Computed point mutations in a nanobody against a DUF4111 domain-containing protein

The target is a DUF4111 domain-containing protein from Clostridium sp. JN-9, and the binder is a nanobody; each chain is numbered sequentially from its first residue.

Target sequence (possibly one domain of the protein): MVTIDNATYIILNLCRVLAYVQDGLVLSKKEGGEWGLKNIHRKYQGLIKEALVCYTSDQNMIPNASLAVEYCKYMKNNIGL

Starting binder sequence: QVQLVESGGGLVQAGGSLRLSCAASGATSSLFAVTWFRQAPGKEREFVAAVQWDGDSTTYLPSVKGRFTISRDNAKNTVYLQMSSLKPEDTAVYYCGGVEYLITRRPDKYDYWGQGTQVTVSS

Predicted complex (target, then binder):
């Protein structure tokens, strides 16, 4: 379940899982987000950038709800869930 | 539907340079990225370099980083692979692949492919 409290965590961890599934990479959360900015569809790059900024600044993320839902669906499809 | 056509392959001496082109036509607004792969005889297709169609992000196979440069000319709907300091182990058929949604090392995830262009590097 994605909530405001954990949005940064979920967004970056989905990047980590996808990088592992697609490219065999084992990444940190920061590295996962950086991989995501290079490899994930452009419509989600703003979301990933915000997650990286919030993660490194230790701040809570307040994502656009419909975009966050769409991102999770996109990631599940590409991960195979 | 996108069509991709490679050109620029050929025979070149080790240490030489070559520029490959991947011309895209059709519904190119649907592309997210164009990626070069290569396939040596008896080997699987290997990721070489990728560039986002509407962005500046590039990614390289470590063994070619610093020697190869991927670039894009938006006016011509063309992606280039500038290859320098070529080695015999770079000999392969080079393919450009196109994706709508995700850049990956997995060739089976690419939506569009060109016919390939042969690069042969003699010692």
């Amino acid at each position: 379940m994605v909530t405001i409290d954990n949005a940064t965590y979920i967004i970056l961890n989905l990047c980590r899982v996808l990088a592992y599934v697609q490219d065999g990479l084992v990444l940190s959360k920061k590295e996962g987000g950086e991989w995501g900015l290079k490899n994930i569809h452009r419509k989600y790059q703003g979301l990933i950038k915000e997650a990286l900024v919030c993660y490194t600044s230790d701040q809570n993320m307040i994502p656009n709800a419909s975009l966050a839902v769409e991102y999770c669906k996109y990631m599940k499809n590409n991960i195979g869930l | 539907q996108v069509q991709l056509v490679e050109s620029g392959g050929g025979l070149v001496q080790a240490g030489g340079s070559l520029r490959l082109s991947c011309a895209a036509s059709g519904a190119t607004s649907s592309l997210f990225a164009v990626t070069w792969f290569r396939q040596a005889p008896g080997k699987e297709r290997e990721f070489v370099a990728a560039v986002q169609w509407d962005g500046d992000s590039t990614t390289y196979l470590p063994s070619v980083k610093g020697r190869f440069t991927i670039s894009r000319d938006n006016a011509k709907n063309t992606v280039y692979l500038q290859m320098s300091s070529l080695k015999p182990e770079d000999t392969a058929v080079y393919y450009c692949g196109g994706v709508e949604y995700l850049i990956t090392r997995r060739p089976d995830k690419y939506d569009y492919w060109g016919q390939g262009t042969q690069v042969t590097v003699s010692s």

The structures and binding effects in this document are all inferred by computation; none has been observed in an experiment.

1. Record for Phe32Arg, in CDR1 of the binder. Predicted outcome: loss of affinity. In the starting design, Phe32 lies against Asn39, Ile40, His41 and Arg42 of the target, where a helix gives way to a loop and begins again. The mutant yields no reliable model of the complex, so the new contacts of Arg32 are unknown. A likely reason is charge: the mutation brings a second positive group close to the target's Arg42. The starting design remains the incumbent.

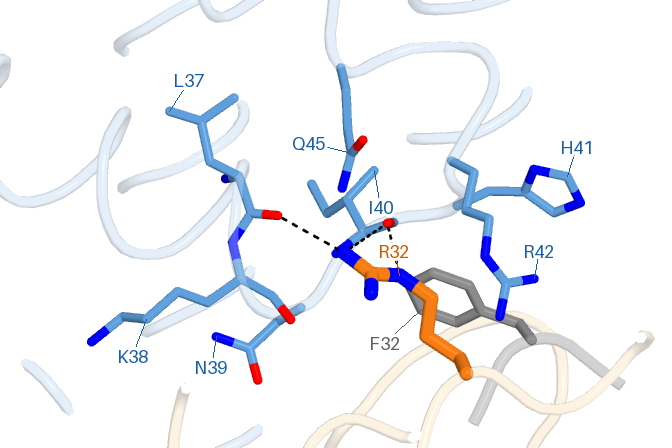
Close-up of Phe32Arg, with the old side chain in gray, the new one in orange and target residues including Asn39, His41 and Arg42 in blue. Each close-up shows one of several predicted models, with close polar atoms joined by dashes; the discussion ignores those that don't recur across predictions.

2. When introduced into this binder, Leu102Met is predicted to impair binding to the target. Leu102 sits in CDR3 and packs against the target's Gln22, Ile40 and Asn78, a mostly helical patch with a greasy spot at Ile40. Methionine is also hydrophobic, but the mutant's binding mode cannot be modelled with confidence. Hydrophobicity alone therefore seems not to be enough, and the longer, more flexible chain may fit this patch less well. The incumbent is unchanged.

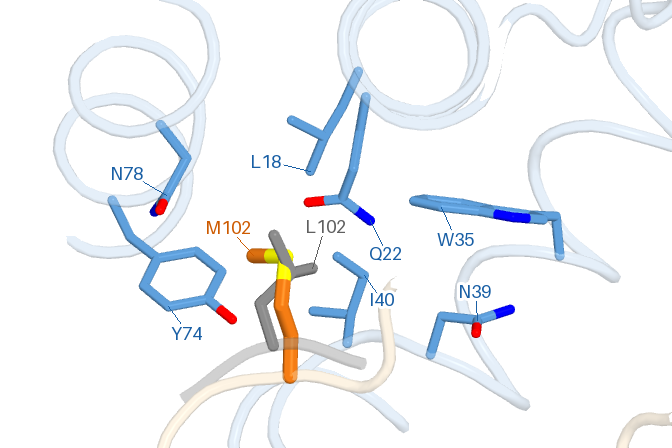
Close-up of Leu102Met, with target residues including Gln22, Ile40 and Asn78.

3. Binding after Asp54Gln is predicted to be weaker. Asp54, in CDR2 of the binder, rests on Arg42 of the target and forms a salt bridge with it. Glutamine is polar and somewhat longer but carries no charge, so it cannot form that salt bridge. What it does instead is unclear, because the model of the mutant is not trustworthy. Loss of the negative charge opposite Arg42 is the probable cause. The incumbent keeps Asp54.

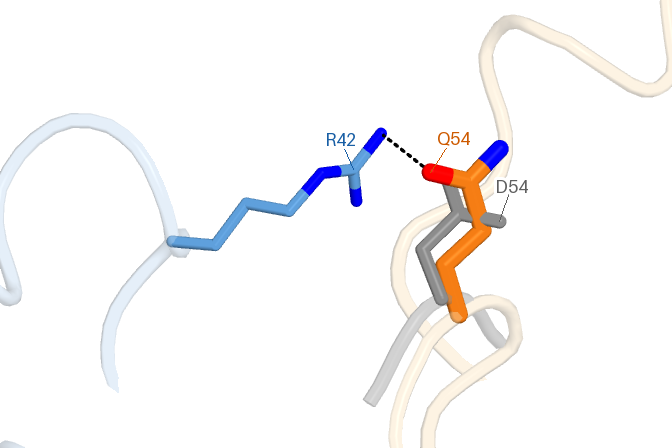
Close-up of Asp54Gln, with the target's Arg42.

4. Record for Thr59Lys, in CDR2. Predicted outcome: loss of affinity. Thr59 is at the margin of the interface, with only slight contact to Lys38 on a helix of the target. No dependable placement is obtained for the mutant, so the position of Lys59 cannot be described. Putting a positive side chain near the target's own lysine probably introduces repulsion where the small, neutral threonine caused none. Thr59 stays in the incumbent.

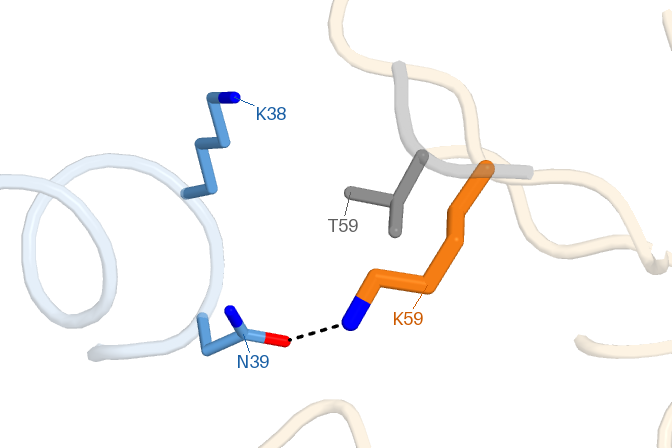
Close-up of Thr59Lys, with the target's Lys38 and Asn39.

5. When introduced into this binder, Leu102Arg is predicted to impair binding to the target severely. This is the CDR3 position already tried with methionine, where the incumbent's leucine packs against Gln22, Ile40 and Asn78 of the target. The mutant's complex is not modelled reliably. Arginine is long and charged, and burying that charge beside Ile40 is likely to be costly. The loss is larger than the one predicted for methionine. Leu102 is retained.

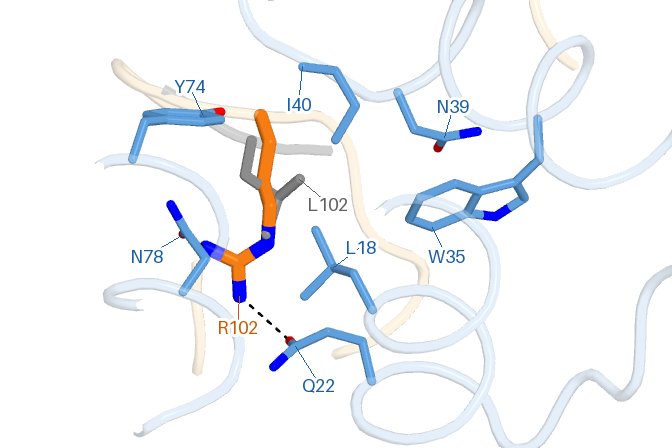
Close-up of Leu102Arg, with target residues including Leu18, Gln22, Ile40 and Asn78.

6. Binding after Asp54Ala is predicted to be weaker. The mutation cuts the CDR2 side chain back to a methyl group, which can neither pair with the target's Arg42 nor cover it as aspartate does in the incumbent. The model gives no firm picture of what replaces those contacts. Alanine and glutamine differ in size and polarity, yet both lack the negative charge and both are predicted to lose, which fits the idea that the charge matters here. The incumbent still carries Asp54.

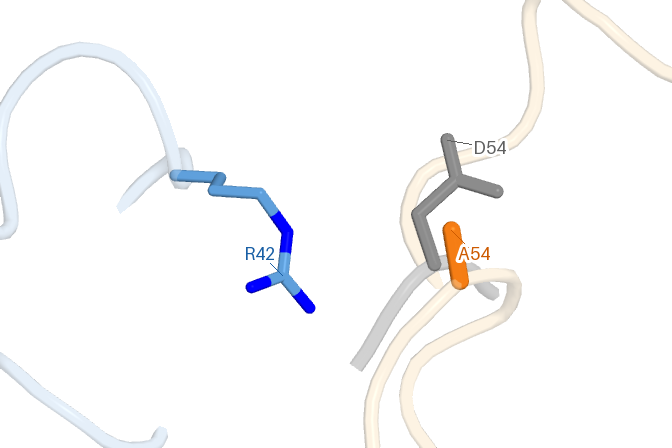
Close-up of Asp54Ala, with the target's Arg42.

7. Record for Arg105Glu, in CDR3. Predicted outcome: large loss of affinity. In the incumbent, the backbone of Arg105 hydrogen-bonds to Asp23 of the target, and its side chain packs against the same residue, near the end of a helix. The mutant has no trustworthy binding mode, so it is unknown whether either contact survives. Glutamate would place a negative charge beside the negative Asp23, and repulsion between them is the simplest explanation. The incumbent is not replaced.

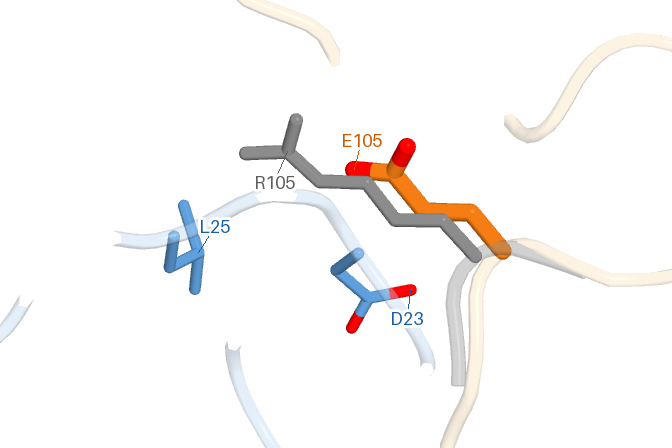
Close-up of Arg105Glu, with the target's Asp23 and Leu25.

8. When introduced into this binder, Arg106Met is predicted to impair binding to the target. Arg106, the next residue along CDR3, packs against Gln22 on a helix of the target. Methionine can reach a similar distance but is uncharged and greasy. How it sits is unknown, as the mutant's modelled pose is uncertain. A polar neighbor such as Gln22 probably suits arginine better than it suits a hydrophobic chain. Arg106 remains in the incumbent.

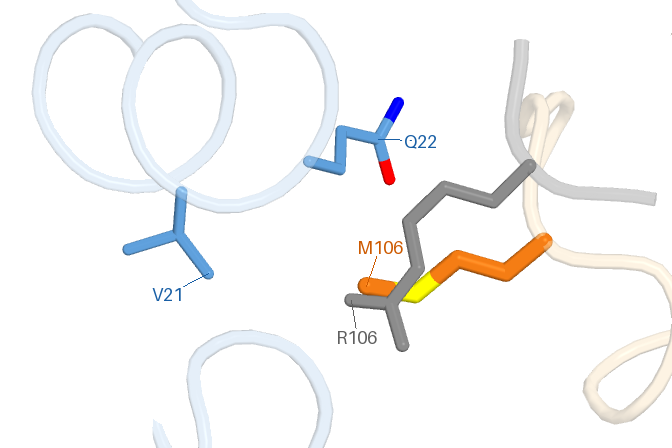
Close-up of Arg106Met, with the target's Val21 and Gln22.

9. Binding after Phe32Leu is predicted to be stronger. In CDR1, the incumbent's phenylalanine touches Asn39, Ile40, His41 and Arg42 of the target; the smaller leucine packs on His41 alone. Elsewhere, the backbone hydrogen bonds from the binder's Glu100 and Tyr101 to His41 disappear from the model. The listed contacts therefore shrink while the prediction improves, and they do not explain the gain. A smaller, still hydrophobic side chain may simply fit this spot more easily. The mutant becomes the incumbent, and Leu32 is carried forward.

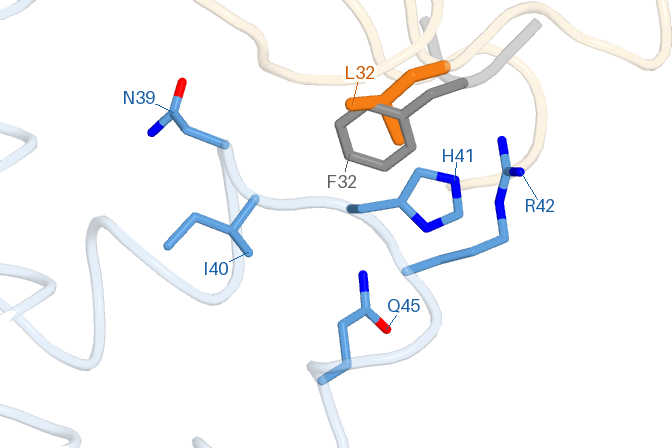
Close-up of Phe32Leu, with target residues including Asn39, Ile40, His41 and Arg42.

10. Record for Leu102Ile, in CDR3. Predicted outcome: large loss of affinity. In the new incumbent, Leu102 packs against Leu18, Gln22, Ile40 and Asn78 of the target. Isoleucine has the same size and greasiness, differing only in where its chain branches, yet the mutant's complex cannot be placed reliably. The patch seems sensitive to side-chain shape as well as to hydrophobicity, which is also consistent with the poor showing of methionine. The incumbent keeps leucine.

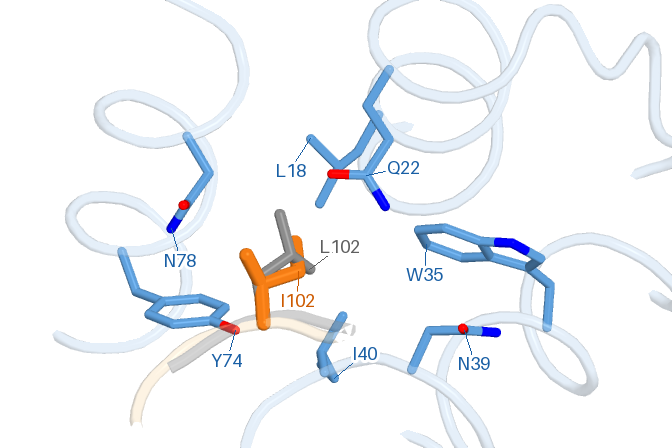
Close-up of Leu102Ile, with target residues including Leu18, Gln22, Ile40 and Asn78.

11. When introduced into this binder, Arg105Tyr is predicted to improve binding to the target. The local contacts look the same before and after: the backbone of CDR3 residue 105 hydrogen-bonds to the target's Asp23, and the side chain packs on it. Nearby, the binder's Tyr101 now packs on His41, while Thr104 no longer packs on Gln22. These changes do not clearly account for the gain. They do suggest that a positive charge beside Asp23 is not required. Tyr105 joins Leu32 in the incumbent.

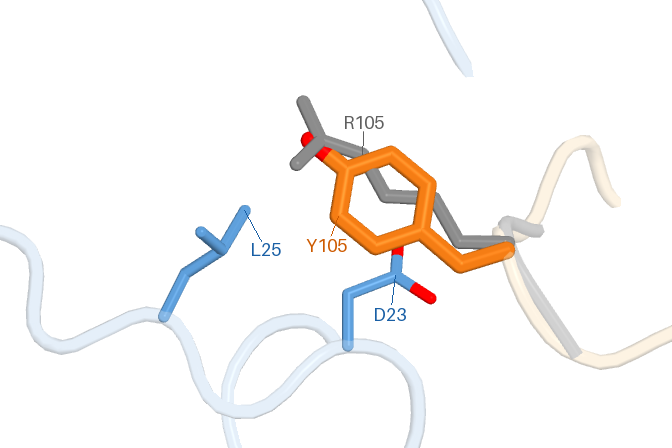
Close-up of Arg105Tyr, with the target's Asp23 and Leu25.

12. Binding after Thr104Ser is predicted to be weaker. In the incumbent, Thr104 of CDR3 hydrogen-bonds to both Gln22 and Asp23 of the target. Serine keeps the hydroxyl but lacks threonine's methyl group, and in the model it retains only the bond to Asp23. The backbone of the neighboring Ile103 picks up a hydrogen bond to Gln22, which apparently does not make up the difference. The missing methyl may leave the hydroxyl less well held in position. Thr104 stays.

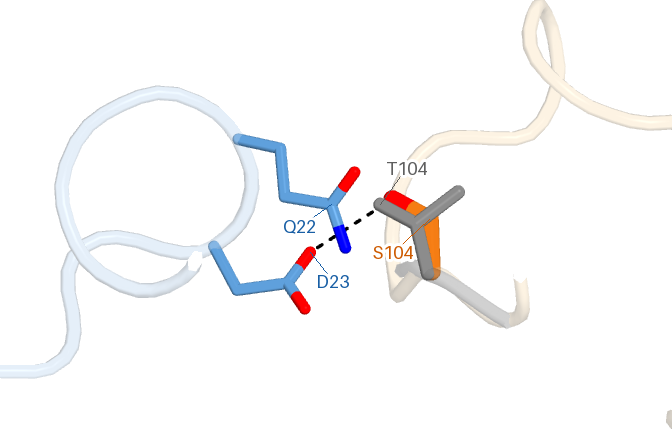
Close-up of Thr104Ser, with the target's Gln22 and Asp23.

13. Record for Thr104Gln. Predicted outcome: large loss of affinity. The incumbent's compact threonine bonds to the target's Gln22 and Asp23. Glutamine can also form hydrogen bonds, but it is considerably longer, and the model does not settle on a credible arrangement for it. The extra length is probably hard to accommodate in this part of the interface. With serine also predicted to be worse, polarity alone does not appear to satisfy the position. The incumbent is unaltered.

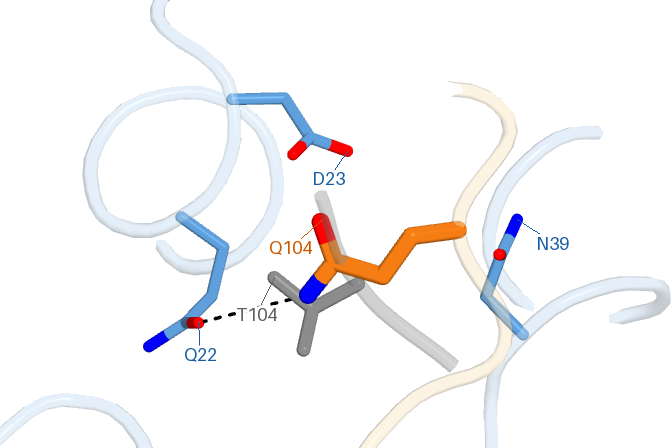
Close-up of Thr104Gln, with the target's Gln22, Asp23 and Asn39.

14. When introduced into this binder, Leu32Ser is predicted to impair binding to the target severely. Leu32, the CDR1 residue carried forward earlier, packs on His41 in a loop of the target. Serine is smaller and polar, offering little hydrophobic surface to lay against that histidine. The mutant's pose is too uncertain to show what serine does instead. Loss of greasy contact is the likely reason, so shrinking this side chain appears to help only up to a point. Leu32 is kept.

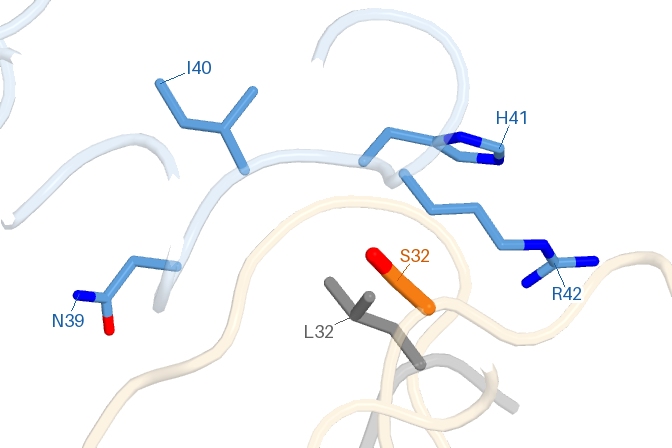
Close-up of Leu32Ser, with the target's Asn39, Ile40, His41 and Arg42.

15. Binding after Tyr105Lys is predicted to be weaker. Here the mutant is modelled clearly, and its contacts at this CDR3 position match the incumbent's: a backbone hydrogen bond to the target's Asp23 and side-chain packing on the same residue. The contacts therefore do not explain the loss. Lysine's positive charge might be expected to favor Asp23, but no salt bridge appears, and the charge may cost more than it returns. The incumbent retains Tyr105.

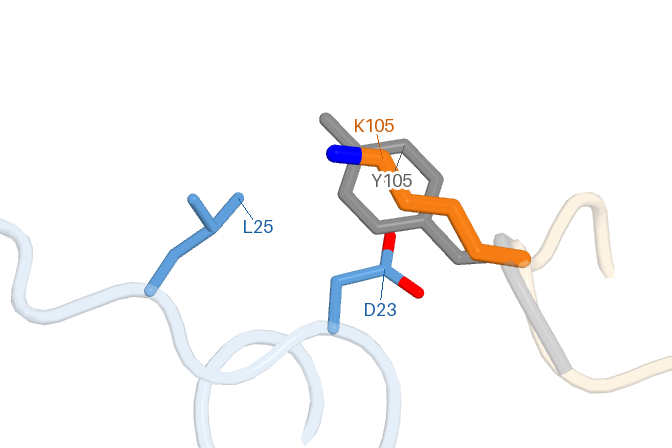
Close-up of Tyr105Lys, with the target's Asp23 and Leu25.

16. Record for Tyr101Asn, in CDR3. Predicted outcome: large gain of affinity. In the incumbent, Tyr101 packs on His41 of the target and pairs with it backbone to backbone, while its backbone also hydrogen-bonds to Tyr74. Asparagine gives up the His41 contacts and keeps the bond to Tyr74. Its side chain adds a hydrogen bond to Asn78 on a target helix. A small polar side chain facing a polar asparagine is a plausible source of the gain. Asn101 enters the incumbent beside Leu32 and Tyr105.

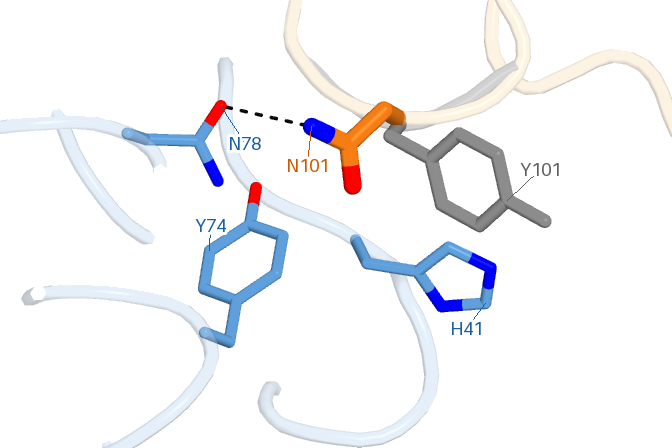
Close-up of Tyr101Asn, with the target's His41, Tyr74 and Asn78.

17. When introduced into this binder, Leu32Tyr is predicted to impair binding to the target severely. The CDR1 leucine packs on the target's His41, and the mutation replaces it with a much larger aromatic ring bearing a hydroxyl. No convincing pose emerges for the mutant, so its contacts cannot be compared. The added bulk is the likeliest problem, in keeping with the earlier preference for leucine over phenylalanine. The incumbent holds on to Leu32.

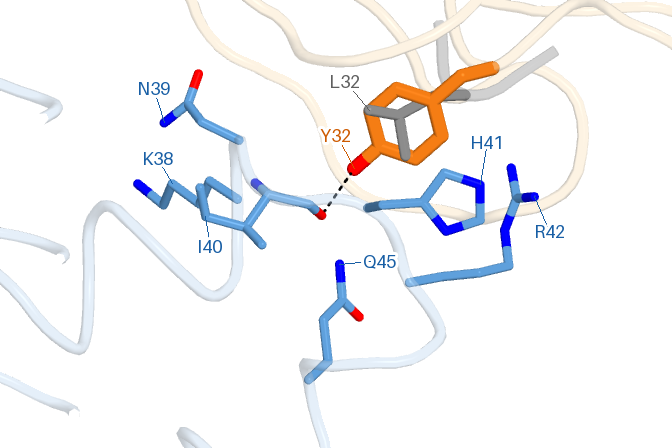
Close-up of Leu32Tyr, with target residues including Asn39, His41, Arg42 and Gln45.

18. Binding after Tyr105Ile is predicted to be about the same. Isoleucine preserves the incumbent's contacts at this CDR3 position, with the backbone hydrogen-bonded to Asp23 of the target and the side chain packed on it. The aromatic ring and hydroxyl of tyrosine therefore seem dispensable; an uncharged side chain of reasonable size appears to be sufficient. With no predicted advantage, the mutation is not adopted, and the incumbent keeps Tyr105.

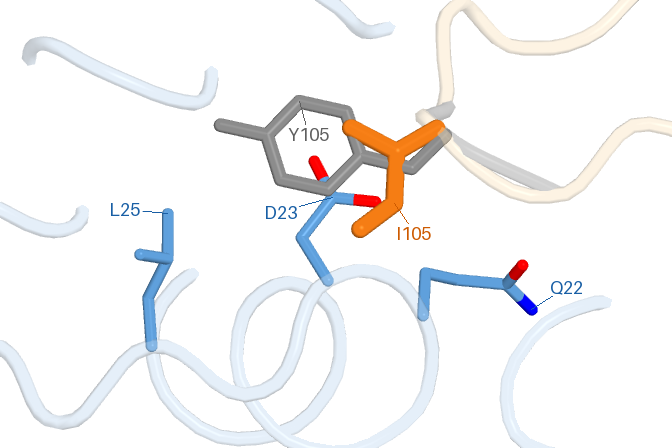
Close-up of Tyr105Ile, with the target's Gln22, Asp23 and Leu25.

The overall best design is the starting nanobody with Phe32Leu + Arg105Tyr + Tyr101Asn, and its predicted binding is much stronger than that of the start.

Final binder sequence: QVQLVESGGGLVQAGGSLRLSCAASGATSSLLAVTWFRQAPGKEREFVAAVQWDGDSTTYLPSVKGRFTISRDNAKNTVYLQMSSLKPEDTAVYYCGGVENLITYRPDKYDYWGQGTQVTVSS

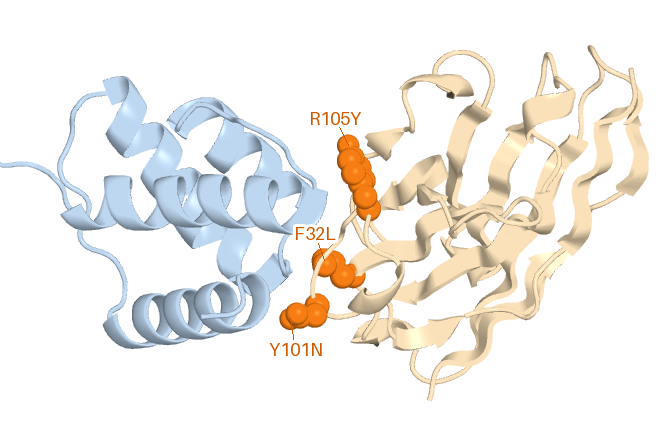
The whole final complex, with the target in pale blue, the binder in pale orange and the side chains that differ from the start as orange spheres.

What this target wants from a binder, as far as the predictions go, is a CDR3 that follows its helical face closely, supported by CDR1 and CDR2 at the edge. At position 102, facing Leu18, Gln22, Ile40 and Asn78 of the target, they favor leucine specifically: methionine, isoleucine and arginine all lose. At 104, a compact threonine reaching Gln22 and Asp23 does better than the shorter serine or the longer glutamine. At 101, a small polar asparagine that can bond to Asn78 is favored over tyrosine, though no other residue is tried there.

Beside the target's Asp23, position 105 favors an uncharged side chain of some size. Tyrosine and isoleucine are predicted to be about equal, lysine and arginine are less favorable than tyrosine, and glutamate, which adds like charge, is best avoided. At 106, arginine against Gln22 is preferred to methionine, the only alternative tested.

In CDR2, an acid at position 54 suits the target's Arg42, since both uncharged replacements lose. A lysine at 59, near the target's Lys38, is disfavored. In CDR1, position 32 calls for a medium-sized hydrophobic side chain against His41: leucine is favored over phenylalanine, while serine, tyrosine and arginine all do worse than the residue they replace.

Other contacts in the final model are never put to the test. The side chain of Gln52 hydrogen-bonds to the backbone of the target's Leu37 and Lys38, the backbone of Leu31 bonds to Arg42, and Ile103 pairs with Asn39 backbone to backbone. Keeping them is prudent, but their importance is unproven. Many of the losing mutants also lack a reliable model, so the reasons given for them remain inferences.